Pairing a minibinder with a strand of a Chloroflexota MFS transporter

How do you get a grip on the edge of a beta strand? Its backbone offers hydrogen bonds, but water offers those too, and the side chains around it mix charged groups with greasy and aromatic ones. That is the problem facing our 94-residue minibinder. The target is a protein annotated as an MFS transporter from a Chloroflexota bacterium, and we may be looking at only one domain of it. Every structure and every effect on binding here comes from a computer prediction, and none is measured.

Target sequence: MGNNLTEYSEKFKYTVRVRWSECDVQGVVYYGTYLDYIHVVMDEYFRDMGFLLMMEEERKILDLAAVKVSLEYKHSARIDDLVDLRFAITKIGNTSVTTTINFYRTSDQKLLTTGEVIYVNFDSESGEAKPVPQKIRQIVNEYEGTNF

Starting binder: SDDDLEADFDRAFEIAENNPELRAQIEAARRAVRSGEVIASVHQLNVPVGGERFVLVIMVERDDDGDGPPGLSVSIASVSRKPELLERKLSASS

At the outset, the binder's first strand runs alongside the target, making backbone hydrogen bonds to the target's Val69, Leu71 and Tyr73. From the binder's second helix, Glu21 and Gln25 reach the target's Lys68. Each mutant is built on the best design so far, which we call the working design, and compared with it. All edits are in the binder.

1. We begin in the second helix, changing alanine 32 to lysine. Predicted binding is stronger. The alanine has no steady contact, whereas the long, positively charged lysine lies against the target's Glu72 and forms a salt bridge with it. That pairing is the likely source of the gain, although the binder also shifts its position. We keep Lys32.

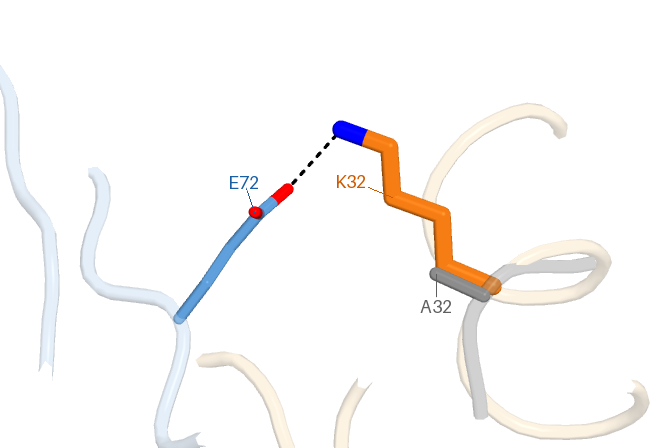
Alanine 32 to lysine beside the target's Glu72, with the old side chain gray, the new one orange and the target blue. The close-ups each come from a single predicted structure, whose polar contacts are dashed; the text goes by what most predictions agree on, which may be fewer bonds.

2. Now take lysine 32 to leucine, glutamate 37 to threonine and valine 42 to alanine. Predicted binding is far weaker, and the binder has no reliable placement. Leucine cannot make the salt bridge, and alanine has less to offer the target's Tyr31 and Tyr73, which Val42 rests against from the first strand. Glu37, in a loop, only grazes the target's Lys74. The first two losses look more serious, but we cannot separate them.

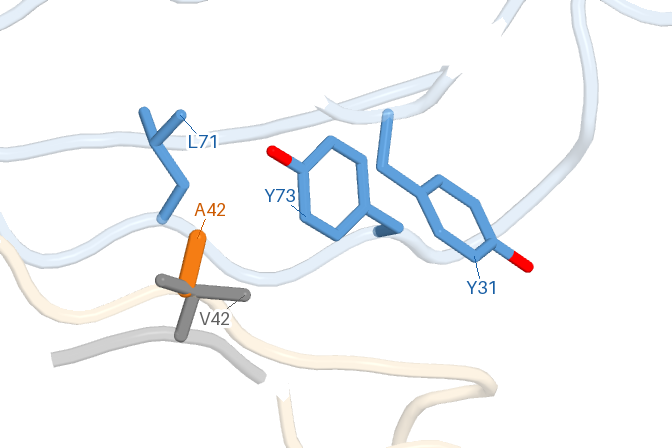
Valine 42 to alanine, with the target's Tyr31, Leu71 and Tyr73.

3. This mutant combines valine 38 to isoleucine, alanine 40 to leucine and glutamine 44 to asparagine. The result is much weaker predicted binding, with no dependable complex to inspect. In the working design, Val38 leans on the target's Glu72 from a loop, while Ala40 and Gln44 pair through their backbones with the target's Tyr73 and Val69. Leucine might crowd the paired strands, or the shorter asparagine might lose glutamine's side-on contact with Val69.

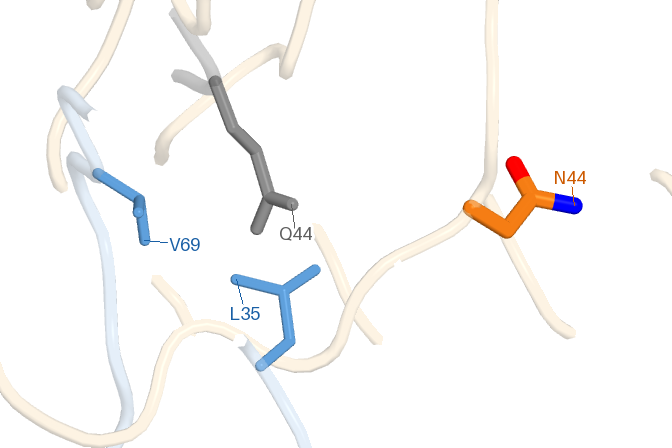
Glutamine 44 to asparagine, laid onto the earlier design's pose, with the target's Leu35 and Val69.

4. Here the edits are valine 38 to tyrosine, glutamine 44 to asparagine and leucine 86 to arginine. Predicted binding weakens sharply, and the docking is uncertain. Asn44 is shared with the previous mutant, which makes it a suspect. But tyrosine also brings a large ring to the spot beside the target's Glu72, and a charge replacing Leu86, which has no steady target contact, could disturb the binder's third helix.

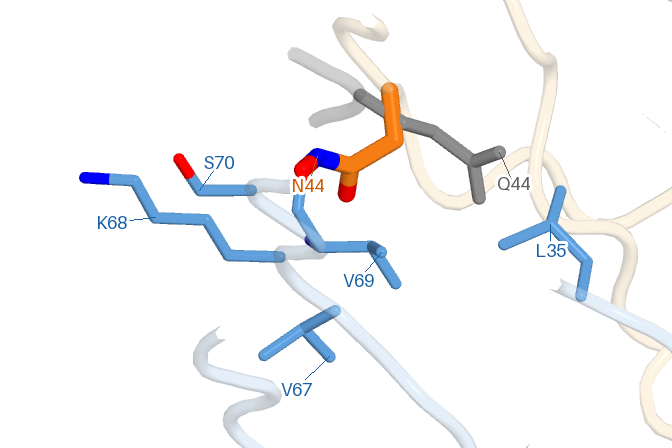
Glutamine 44 to asparagine, with the target's Leu35, Val67, Lys68, Val69 and Ser70.

5. What about reversing a charge, glutamate 21 to lysine? Predicted binding is about the same. The salt bridge to the target's Lys68 disappears, the new lysine finds no steady partner, and the binder shifts. So a salt bridge can be dispensable, perhaps because water satisfies these charges about as well as they satisfy each other. The working design keeps Glu21.

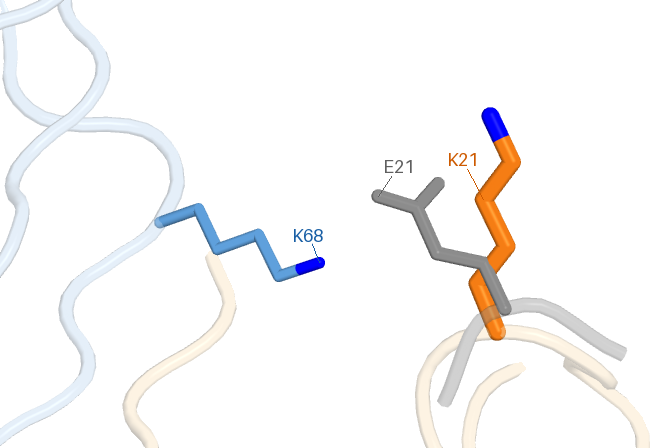
Glutamate 21 to lysine, with the target's Lys68.

6. Next come valine 38 to arginine and leucine 90 to tyrosine. Predicted binding is far weaker, and no convincing arrangement emerges. You might expect arginine to suit the target's Glu72, but the binder's Lys32 already pairs with that residue, and the target's own Lys74 is nearby. Valine's compact hydrocarbon may simply fit better. Leu90 sits in a loop without steady target contact, though its edit cannot be excluded.

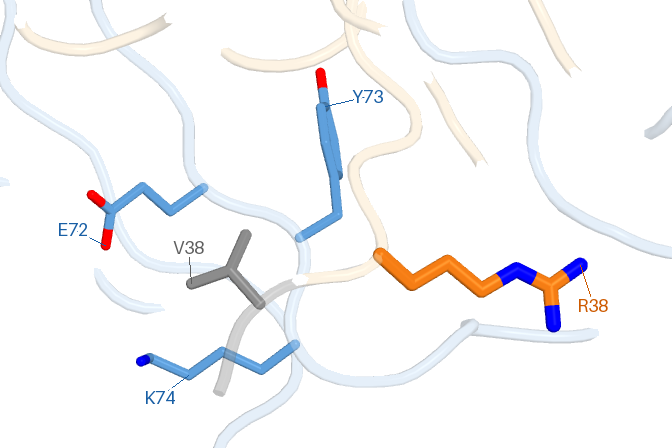
Valine 38 to arginine, laid onto the earlier design's pose, with the target's Glu72, Tyr73 and Lys74.

7. We change lysine 32 to glutamate, together with serine 93 to threonine. This gives much weaker predicted binding and leaves the binder's position unresolved. The edit at 32 would replace attraction to the target's Glu72 with repulsion. That seems the likelier cause, since the other edit is a mild one in a tail with no steady target contact.

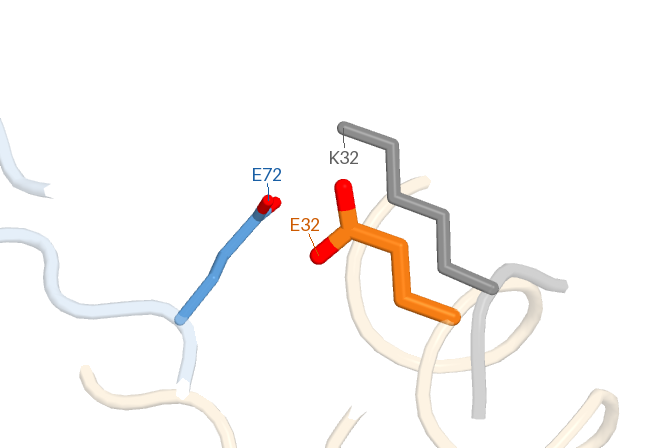
Lysine 32 to glutamate, laid onto the earlier design's pose, with the target's Glu72.

8. Along the first strand, we make serine 41 to aspartate, valine 42 to glutamate and leucine 45 to valine. Predicted binding hardly changes. Asp41 puts a negative charge near the target's Glu72. Glu42 gives up the target's Tyr31, but keeps the backbone bond to Leu71, lies against Leu71 and Tyr73, and hydrogen-bonds to Tyr73. Position 45 still only brushes the target. As the binder shifts, its Ala40 settles against Tyr73 and its His43 bonds to the target's Ser70, while its Gln25 lets go of Lys68. Gains and losses plausibly cancel, and the working design stays as it is.

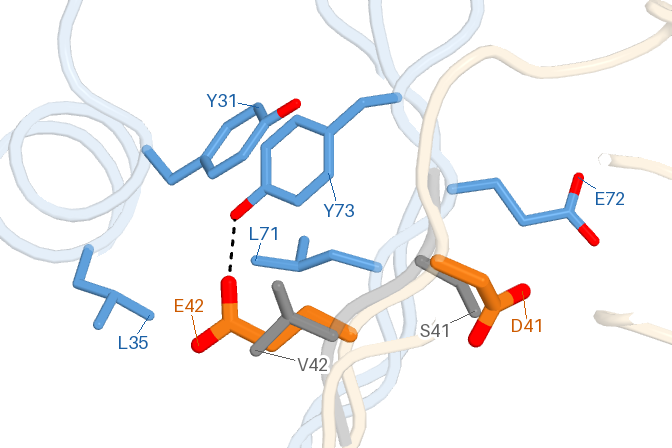
Valine 42 to glutamate and serine 41 to aspartate, with the target's Tyr31, Leu35, Leu71, Glu72 and Tyr73.

9. Consider lysine 32 to tryptophan, leucine 85 to valine and leucine 86 to methionine. Predicted binding becomes far weaker, with no trustworthy fit. Tryptophan removes the charge facing the target's Glu72. Yet the starting alanine has no charge either, so the ring's bulk may matter too, as may the edits in the third helix, where neither leucine steadily touches the target.

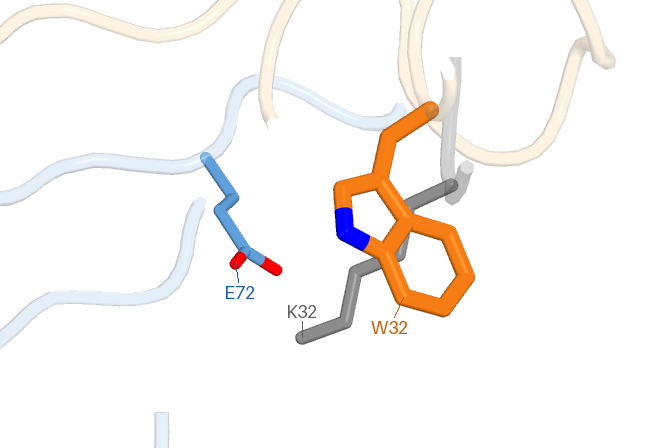
Lysine 32 to tryptophan, with the target's Glu72.

10. Now a single edit, alanine 40 to proline. Predicted binding is much weaker, and the complex is no longer well defined. Ala40 pairs its backbone with that of the target's Tyr73. Proline has no amide hydrogen to donate, and its ring restricts the backbone, so it very likely breaks the strand pairing here.

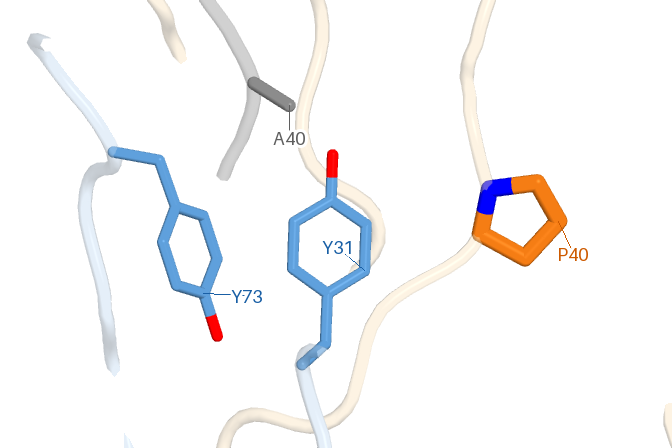
Alanine 40 to proline, laid onto the earlier design's pose, with the target's Tyr31 and Tyr73.

11. Staying on that strand, we change valine 42 to leucine and asparagine 46 to valine. Predicted binding comes out stronger. The binder shifts, and Leu42 keeps the backbone bond to the target's Leu71 and the contact with Tyr73, while trading Tyr31 for Leu35. Val46, like the asparagine, bonds to the backbone of the target's Val67 and rests against it. Longer reach at 42 and a nonpolar, strand-friendly residue at 46 could both help. We carry both forward.

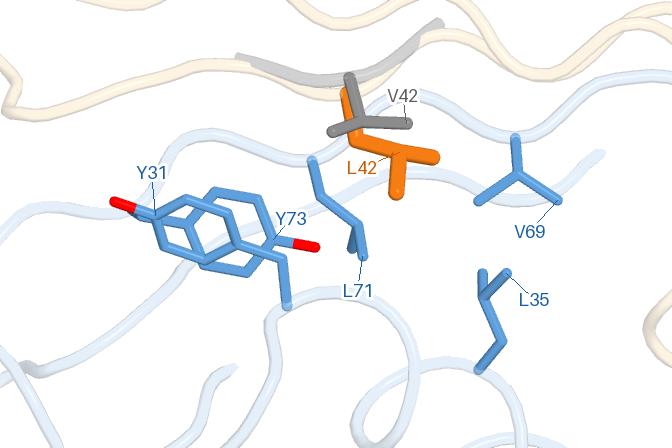
Valine 42 to leucine, with the target's Tyr31, Leu35, Val69, Leu71 and Tyr73.

12. This mutant has valine 38 to isoleucine, valine 46 to leucine and glycine 50 to asparagine. We get stronger predicted binding. The edited residues keep their partners: Ile38 touches the target's Glu72, Leu46 holds the target's Val67, and loop position 50 has no steady contact. With a shift of the binder, its Ile39 gains contact with the target's Tyr73. Larger hydrocarbons may fill the interface better, but the contacts single out no edit. All three enter the working design.

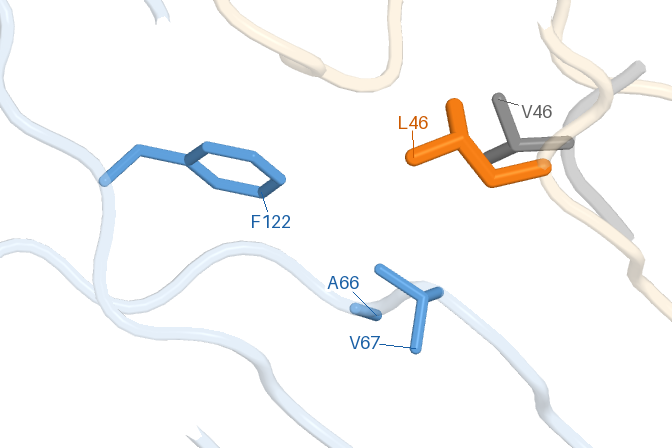
Valine 46 to leucine, with the target's Ala66, Val67 and Phe122.

13. Suppose we return isoleucine 38 to valine. Predicted binding is essentially unchanged. Both side chains lean on the target's Glu72, so the extra carbon seems to matter little, and the previous gain probably owes more to Leu46 or Asn50. Ile38 stays.

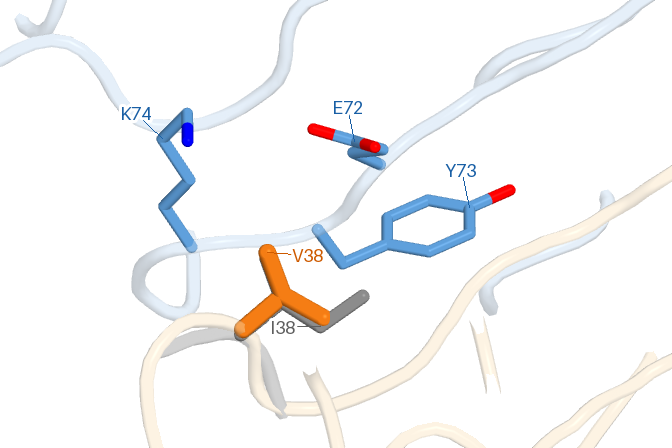
Isoleucine 38 to valine, with the target's Glu72, Tyr73 and Lys74.

14. We pair isoleucine 38 to lysine with glutamine 44 to isoleucine. Predicted binding is far weaker, and the binder finds no clear resting place. Lysine, like arginine earlier, puts a long, charged side chain where a compact one meets the target's Glu72. Isoleucine replaces the flexible glutamine against the target's Val69 with a branched shape that may fit poorly. Either could be responsible.

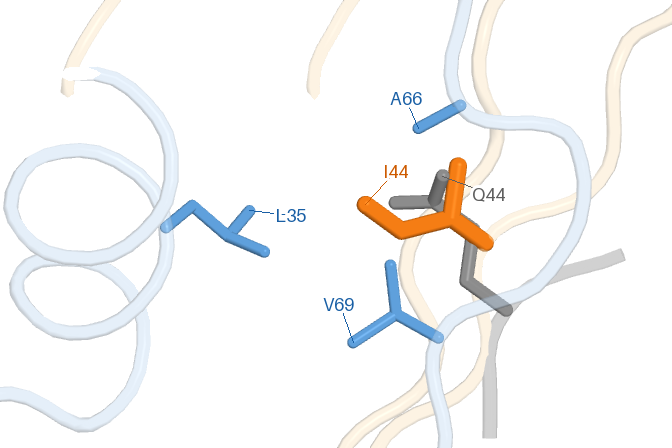
Glutamine 44 to isoleucine, with the target's Leu35, Ala66 and Val69.

15. Take isoleucine 39 to leucine, glycine 71 to leucine and serine 80 to glutamate. Predicted binding grows stronger. Leu39 keeps the backbone bond to the target's Tyr73 and still lies against Lys74 and His75, but no longer against Tyr73 itself. The binder shifts, and its Arg53 loses the target's Phe122 and the backbone of Gly127. Binder positions 71, in the third strand, and 80, in a loop, have no steady target contact before or after. The contacts do not explain this gain. We keep all three edits.

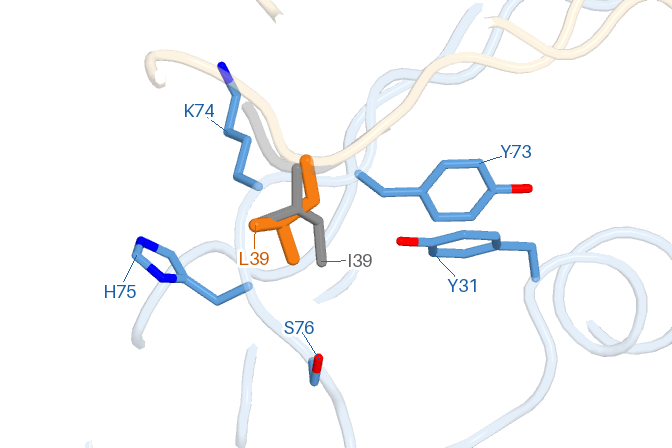
Isoleucine 39 to leucine, with the target's Tyr31, Tyr73, Lys74, His75 and Ser76.

16. In the tail, we make leucine 90 to proline, alanine 92 to leucine and serine 93 to asparagine. Predicted binding stays about level. None of these positions steadily touches the target in either design, which fits that indifference. The edits are not kept.

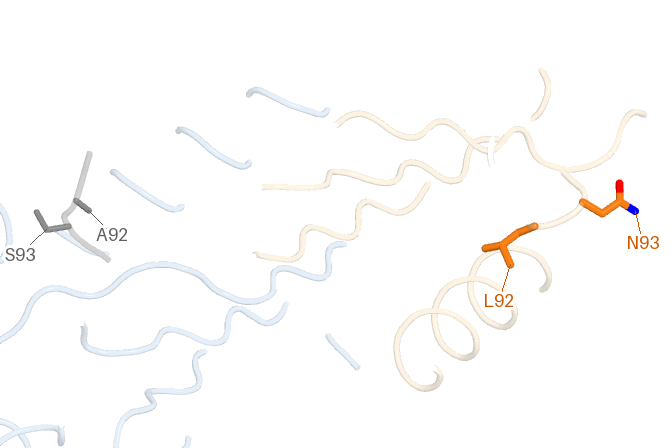
Serine 93 to asparagine and alanine 92 to leucine, with the old binder laid onto the new pose and no target residue close enough to draw.

The best design overall is mutant 15, with a confidently modelled interface and far stronger predicted binding than the start.

Final binder: SDDDLEADFDRAFEIAENNPELRAQIEAARRKVRSGEILASLHQLLVPVNGERFVLVIMVERDDDGDGPPLLSVSIASVERKPELLERKLSASS

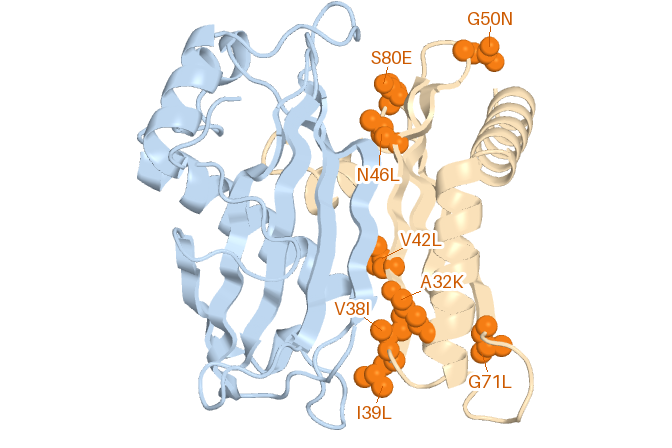
The final complex, with the target pale blue, the binder pale orange and side chains that differ from the start as orange spheres.

So what does this target want? The predictions favor an unbroken partner strand, with binder positions 39 and 40 bonding to the backbone of the target's Tyr73, 42 to Leu71, 44 to Val69 and 46 to Val67. They favor mostly nonpolar side chains along it: Leu39 against the target's Lys74 and His75, a small Ala40 against Tyr31 and Tyr73, Leu42 against Leu35 and Tyr73, and Leu46 against Val67 and Phe122. From the second strand, the binder's Met59 and Glu61 also cover Tyr31. The target's Glu72 is best met by lysine at 32 and by valine or isoleucine at 38, while the salt bridge from position 21 appears optional.

The clearest thing to avoid is proline at 40. The predictions also argue against replacing Lys32 or Gln44, putting aromatic or positively charged residues at 38, enlarging 40 or shrinking 42 to alanine, though each of those warnings comes from mutants carrying other edits as well.